Q: The target is peptidyl-tRNA hydrolase from Phlebotomus papatasi, with this sequence: MNKLVQCIFIRGDLLWPPGALVAQACHASSAVNYLDHNHPNTQSVFGNKNLITMEVFKVPTDSALESLSQTLIDLEVDHKLWTEQPENIKTCLCTKIYPETFVKVSEWLNISKIKAEKVV

The starting design is an 81-residue minibinder: METLEELLEELFKGHDPEIVYNKFQEYFEEEAKQENFEEKFEEDIEIIEKYADENEDLFPILLQILLLLGNLKIEFEFKKN

The predicted pose of the binder on its target:
């Protein structure tokens, strides 16, 4: 039974209001979904509210996001690393929508040598 | 028809999440049909952000609601092209 999953990693160290963090996750997810909008997995999200699972994590630093992004690049896991303006800081990383069996968060974290706290 | 603020209050009252999600989808789909959707999209984001600030325990569900809105915005943009 393969569910579709999208993973979101948010900076937990920014001391920003929760609404601002939600907006960062939305920006990153929208960016990746826009770029991949023709893919059947992404198309399945449009018009079907219960199709995918969002897994959301907090990570401790911008270096953690960059390390994770490099790990995902090396593993050919497509994602978007969101940079917020005007602050010009990296705030969030969102993967493409993948089948559950392709999502290896524990492995990605181990390779990146980072810890993340699951929020959702 | 309920306003966005009224729909958000229903989540706080602990209604069935599936029913509330369906109402959000219906609400945003009707907004997406209007000529001023781009303006409404930005207004809805601000309302949801403020609600998340006031209700930290609702962070996960409010994120999913914003993602519904964001996906409709993507559909809207690609229909224009």
């Amino acid at each position: 039974m393969n569910k579709l999953v999208q993973c979101i990693f948010i900076r937990g160290d920014l001391l920003w209001p929760p609404g601002a963090l939600v907006a960062q996750a939305c920006h990153a997810s929208s960016a990746v979904n826009y770029l991949d909008h023709n893919h059947p997995n992404t198309q399945s999200v449009f018009g079907n509210k219960n199709l995918i699972t969002m897994e959301v994590f907090k990570v401790p630093t911008d270096s953690a996001l960059e390390s994770l992004s490099q790990t995902l690049i090396d593993l050919e896991v497509d994602h978007k690393l969101w940079t917020e303006q005007p602050e010009n800081i990296k705030t969030c990383l969102c993967t493409k929508i993948y089948p559950e069996t392709f999502v290896k968060v524990s492995e990605w974290l181990n390779i990146s040598k980072i810890k993340a706290e699951k929020v959702v | 028809m309920e306003t966005l603020e009224e729909l958000l209050e229903e989540l706080f009252k602990g209604h069935d999440p599936e029913i509330v999600y369906n109402k959000f989808q219906e609400y945003f789909e009707e907004e997406a049909k209007q000529e001023n959707f781009e303006e409404k999209f930005e207004e809805d984001i601000e309302i949801i952000e403020k609600y998340a600030d006031e209700n930290e325990d609702l962070f996960p569900i409010l994120l999913q609601i914003l993602l519904l809105l964001g996906n409709l915005k993507i559909e809207f943009e690609f229909k224009k092209n």

Where do they meet?

A: The site centers on the target's helical stretch from Pro18 to Tyr34, flanked by strand residues such as Met54 and Val56 and a loop carrying Phe46. The binder's fourth helix supplies most contacts, helped by its third. All structures and effects on binding here are computed, and none has been checked by experiment.

Q: With the starting design as the template, what does p.Glu49Thr + p.Glu56Lys + p.Ile74Met do?

A: Predicted affinity is lower, so the template stays. Originally, Glu49 touches the target's Gly19 and Ala23, Glu56 its Pro18, and Ile74 its Ser30, Asn33, Tyr34 and Phe46. The variant cannot be placed reliably, and no single mutation can be blamed.

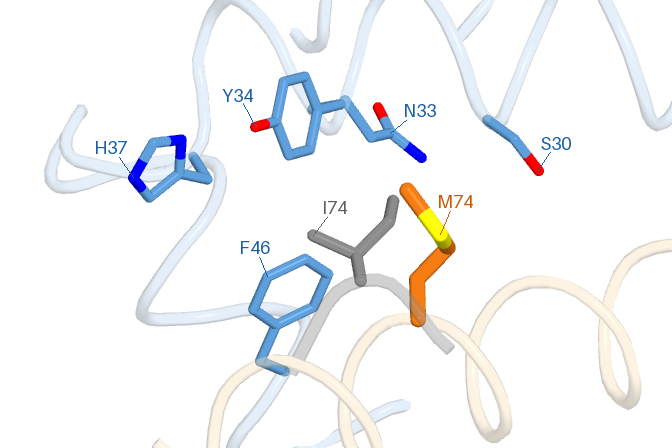
Binder mutation p.Ile74Met near target Ser30, Asn33, Tyr34 and Phe46, with the old side chain gray, the new one orange and target residues blue. Here and below, any dashes link polar atoms that lie close in one sampled model; the text follows the consensus of the predictions, so the two can differ.

Q: What about p.Lys40Ile, in the third helix?

A: Predicted binding is essentially unchanged. Neither side chain keeps a steady hold on the target, so the added hydrophobicity presumably finds no partner. Lys40 stays.

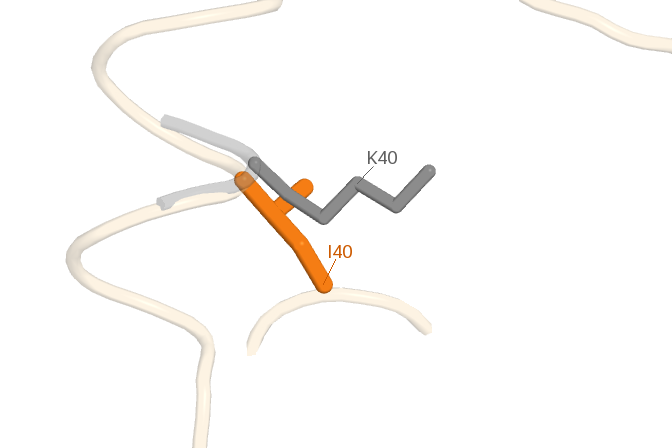
Binder mutation p.Lys40Ile, with no target residue near enough to draw.

Q: And p.Phe59Leu, in the fourth helix?

A: The variant is predicted to bind about as well. Phe59 lies against the target's Ile10, Leu21 and Val22, whereas leucine meets Pro18 and Val22, and binder Leu63 loses target Ala25. This nonpolar patch apparently accepts either side chain. The template keeps phenylalanine.

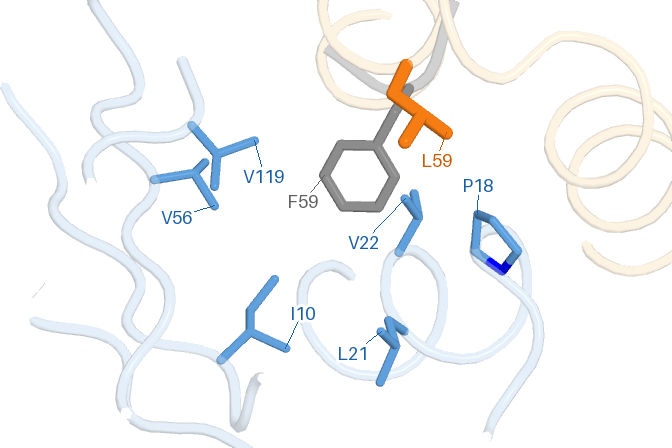
Binder mutation p.Phe59Leu among target Ile10, Pro18, Leu21 and Val22.

Q: How does its neighbor fare with p.Pro60Lys?

A: The modelled interaction gets stronger, and this becomes the template. Both residues touch the target's Val120, so the contacts alone don't explain the gain. Lysine may suit the helix better, or its long, flexible chain may fit the surface more easily.

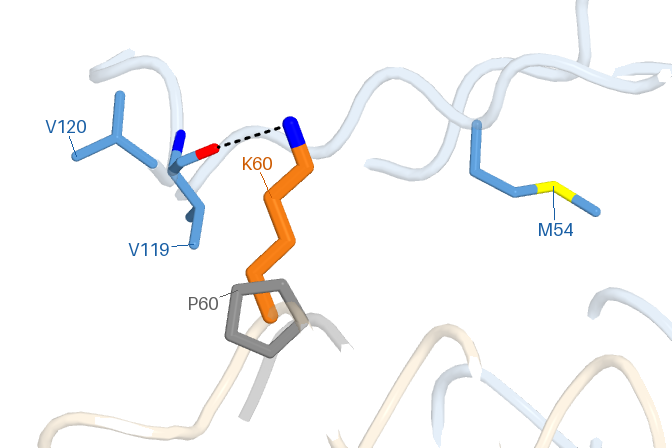
Binder mutation p.Pro60Lys beside target Met54, Val119 and Val120.

Q: What comes of p.Glu49Ser + p.Asp53Leu + p.Leu63Tyr?

A: This is expected to be a much weaker binder and is dropped. In the template, Glu49 touches target Gly19, Asp53 hydrogen-bonds to that glycine's backbone, and Leu63 rests on target Val22 and Ala25. The variant has no trustworthy placement. Leucine cannot make aspartate's bond, and tyrosine may crowd the interface, but their effects cannot be separated.

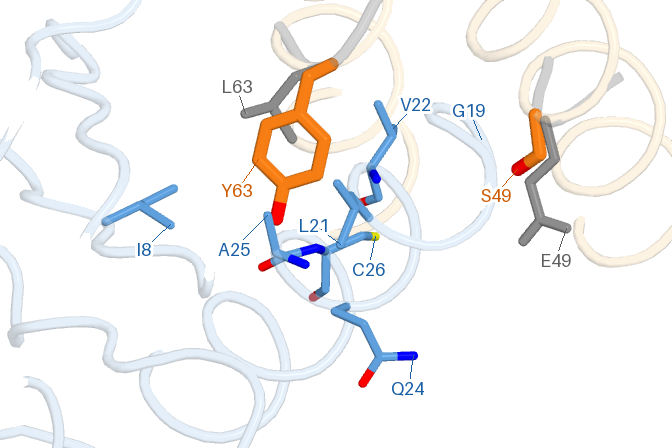
Binder mutations p.Leu63Tyr and p.Glu49Ser, overlaid on the template's pose, near target Gly19, Val22, Ala25 and Cys26.

Q: What happens with p.Ile45Phe, in the third helix?

A: Predicted affinity is higher. Isoleucine has no lasting target contact, while phenylalanine reaches the target's Ala23, Cys26 and His27. The ring probably covers surface that the shorter side chain leaves open. Elsewhere, binder Gln64 gains target Leu51 and binder Leu66 loses target Val22. Phe45 joins the template.

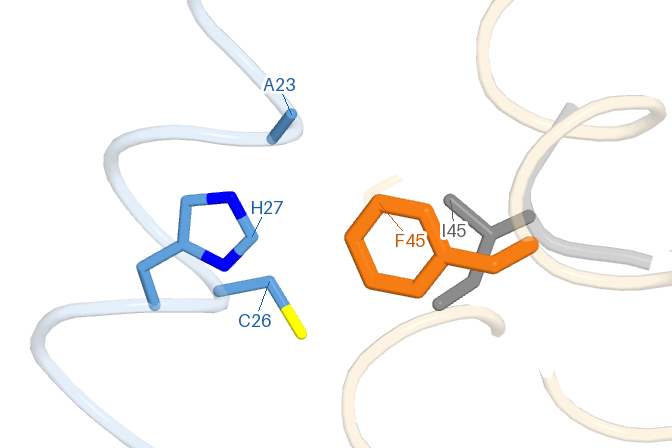
Binder mutation p.Ile45Phe facing target Ala23, Cys26 and His27.

Q: And p.Phe78Leu, near the binder's C-terminus?

A: Predicted binding is improved, and the mutation is carried forward. Leucine meets the same target residues as phenylalanine, Tyr34 and His37. Binder Lys60 and Asn71 pick up target Val120 and Val45, respectively, while Gln64 lets go of Leu51. The smaller side chain may let the helix settle differently.

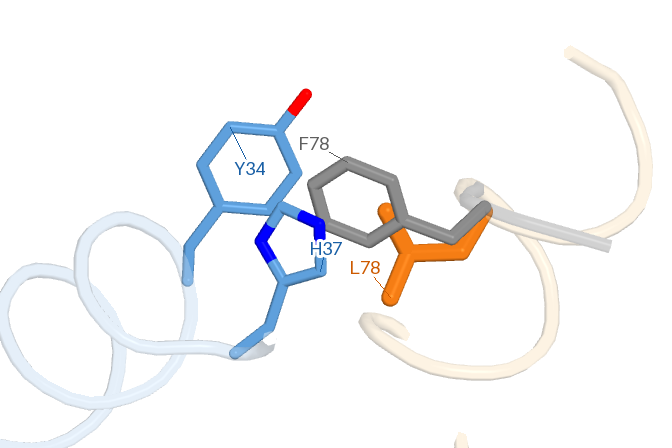
Binder mutation p.Phe78Leu next to target Tyr34 and His37.

Q: Does p.Leu67Ile make a difference?

A: Predicted affinity stays about level. Both isomers contact the target's Cys26, Ser29 and Met54, although binder Asn71 loses target Val45. Hydrophobic bulk seems to matter more here than where the chain branches. Leu67 remains.

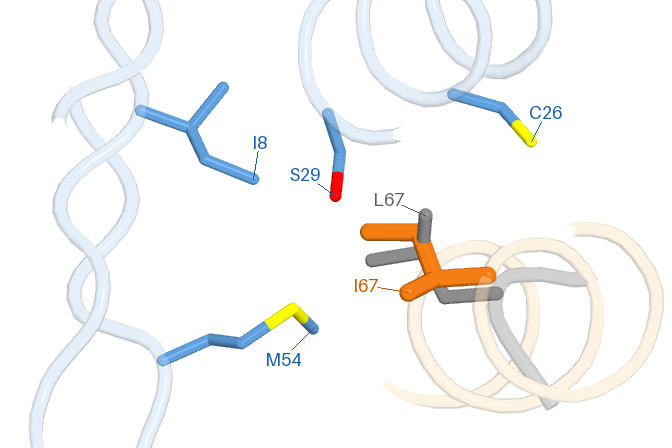
Binder mutation p.Leu67Ile against target Cys26, Ser29 and Met54.

Q: What does p.Leu63Trp do?

A: The variant is predicted to bind far worse and is set aside. Leucine nestles among the target's Val22, Ala25, Cys26 and Met54. Tryptophan keeps Ala25 and Met54 but trades the others for Ile8 and Val56 on the strands. It is probably too bulky to sit well against the target helix, which also fits the earlier variant containing Tyr63.

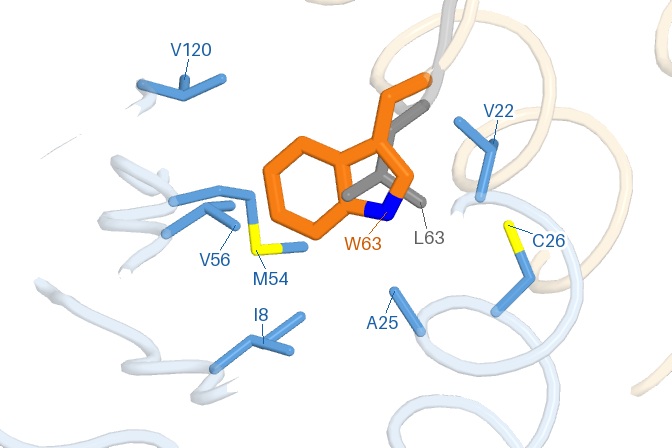
Binder mutation p.Leu63Trp amid target Ile8, Val22, Ala25, Cys26, Met54 and Val56.

Q: And p.Gln64Met, one position along?

A: The modelled interaction holds roughly steady, so glutamine stays. Either residue leans on the target's Met54, and the more hydrophobic one finds no additional partner.

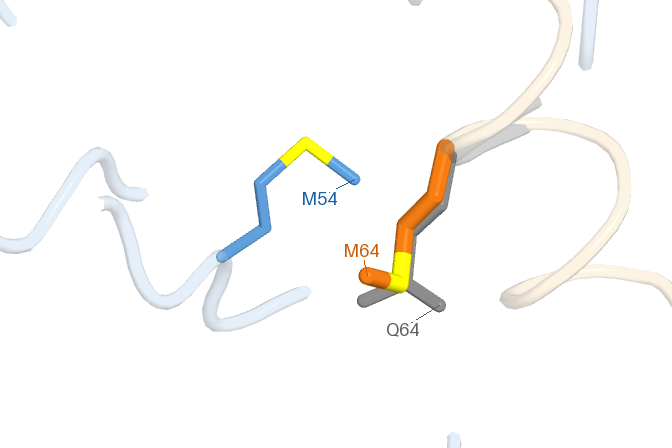
Binder mutation p.Gln64Met alongside target Met54.

Q: How about p.Asp53Phe, in the third helix?

A: Predicted affinity is much lower, and the template keeps Asp53. The hydrogen bond to the target's Gly19 backbone disappears. Phenylalanine touches target Pro17 instead, and binder Ala52 gains target Val22, but neither compensates. Gly19 lies near the start of a helix, where free backbone NH groups suit a carboxylate. Losing that pairing could also have hurt the variant containing Leu53.

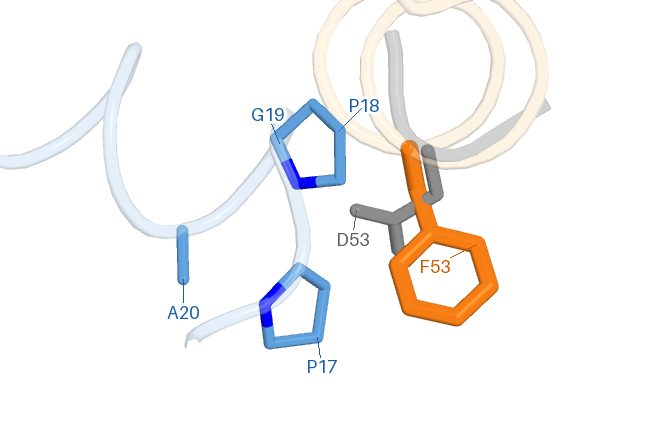
Binder mutation p.Asp53Phe near target Pro17, Pro18, Gly19 and Ala20.

Q: What is the effect of p.Asn71Asp, in the fourth helix?

A: It is expected to be a comparable binder. Asparagine hydrogen-bonds to target Asn33 and touches Val45 and Phe46. Aspartate keeps Phe46, bonds to the Gly47 backbone and forms a salt bridge with target Lys49. Binder Gln25 also gains a bond to Gly47, while binder Glu75 loses its own and Phe59 loses target Pro18. Gains and losses seem to cancel, and Asn71 is retained.

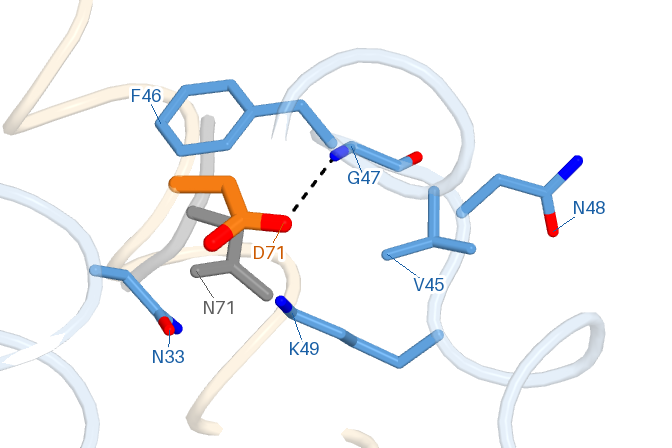
Binder mutation p.Asn71Asp by target Asn33, Phe46, Gly47 and Lys49.

Q: What does p.Phe59Tyr give?

A: The modelled interaction gets weaker, so Phe59 stays. Tyrosine preserves the ring's contacts with target Ile10, Pro18, Leu21 and Val22, and adds Val119. Since leucine is tolerated here, the likely cost is a hydroxyl placed in nonpolar surroundings without a bonding partner.

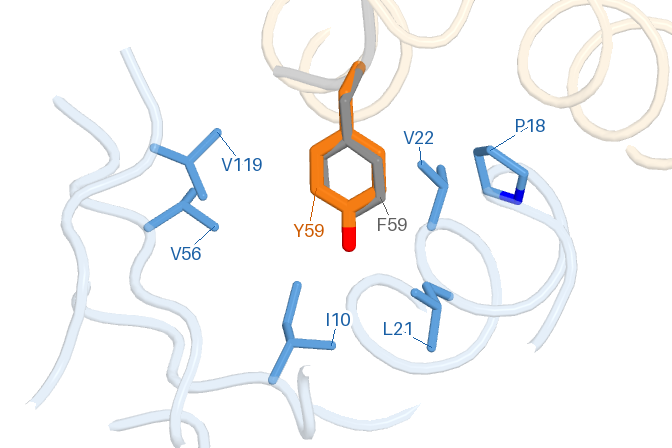
Binder mutation p.Phe59Tyr among target Ile10, Pro18, Leu21, Val22 and Val119.

Q: And the combination p.Tyr21Phe + p.Leu66Val + p.Glu75Lys?

A: Predicted binding is about the same, and none is kept. Phe21 reaches target Leu51, where tyrosine has no steady contact. Val66 keeps leucine's partners, target Val22 and Cys26. Lys75 still lies against target Phe46, but bonds to that residue's backbone in place of Gly47's. Binder Leu67 loses target Ser29. Individual effects could be offsetting one another.

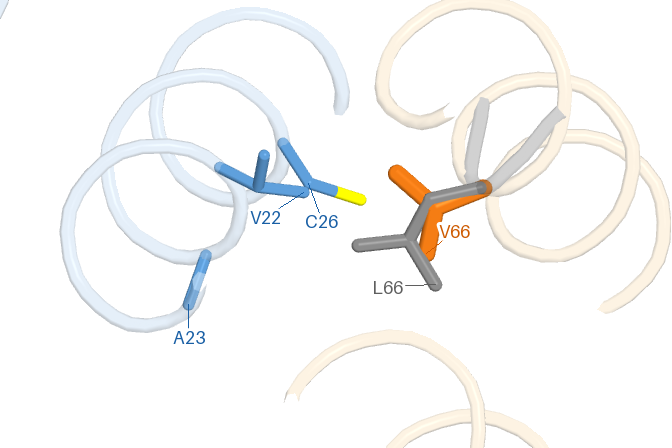
Binder mutation p.Leu66Val opposite target Val22, Ala23 and Cys26.

Q: What about p.Glu75Phe?

A: It is predicted to bind worse, leaving the template as it is. Glutamate rests against target Phe46 and hydrogen-bonds to the Gly47 backbone, whereas phenylalanine only grazes Phe46. Together with the Lys75 variant, this suggests that the loop prefers a flexible side chain able to bond to its backbone.

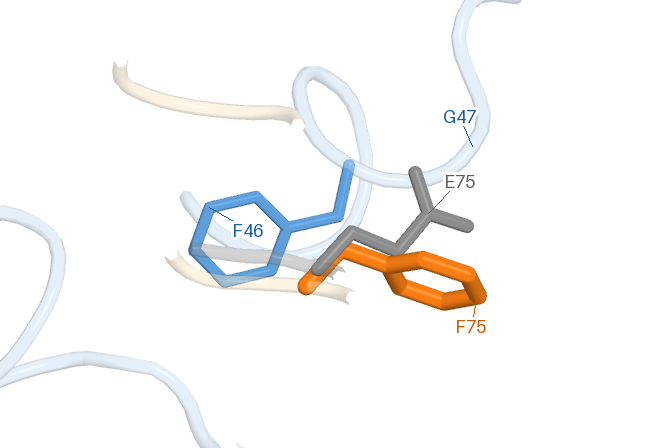
Binder mutation p.Glu75Phe beside target Phe46 and Gly47.

Q: What follows from p.Asn22Lys + p.Ile61Gln + p.Leu72Lys?

A: This is expected to be a stronger binder, and all three mutations enter the template. Binder positions 22 and 61 have no steady target contact before or after, and Lys72 merely brushes target Gly47, so contacts offer little explanation. Replacing hydrophobic residues with polar ones outside the interface may help, but no mutation can be credited individually.

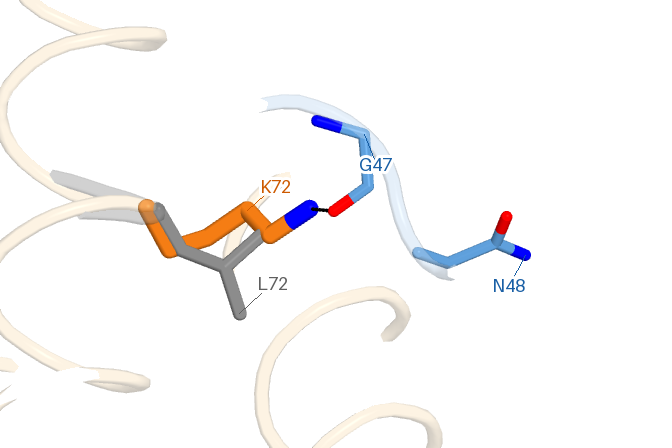
Binder mutation p.Leu72Lys near target Gly47 and Asn48.

Q: Which design is best overall?

A: That last variant, with a confidently modelled interface and far higher predicted affinity than the start. It carries p.Asn22Lys + p.Ile45Phe + p.Pro60Lys + p.Ile61Gln + p.Leu72Lys + p.Phe78Leu. In this model, Lys60 also hydrogen-bonds to the target's Met54 backbone.

Its sequence is: METLEELLEELFKGHDPEIVYKKFQEYFEEEAKQENFEEKFEEDFEIIEKYADENEDLFKQLLQILLLLGNKKIEFELKKN

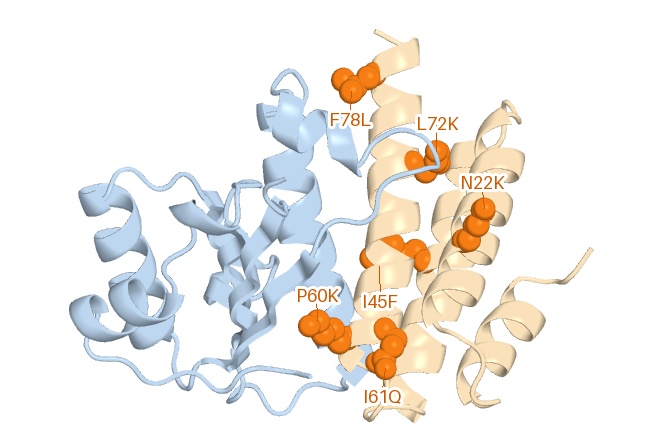
The final complex, with the target pale blue, the binder pale orange and side chains that differ from the start as orange spheres.

Q: So what does this target want from a binder?

A: The predictions favor a hydrophobic binder face with well-matched side chains: phenylalanine or leucine at 59, leucine at 63, and medium aliphatic residues at 66 and 67, covering target Val22, Ala25, Cys26 and Met54. They also favor phenylalanine at 45 toward target His27, lysine at 60 and leucine at 78, while Ile74 lies against target Tyr34 and Phe46.

Around that face, the models prefer polar binder residues: aspartate at 53 for the target's Gly19 backbone, asparagine or aspartate at 71, and a flexible hydrogen-bonding side chain at 75. They argue against tryptophan at 63, tyrosine at 59, and phenylalanine in place of the backbone-bonding residues at 53 and 75.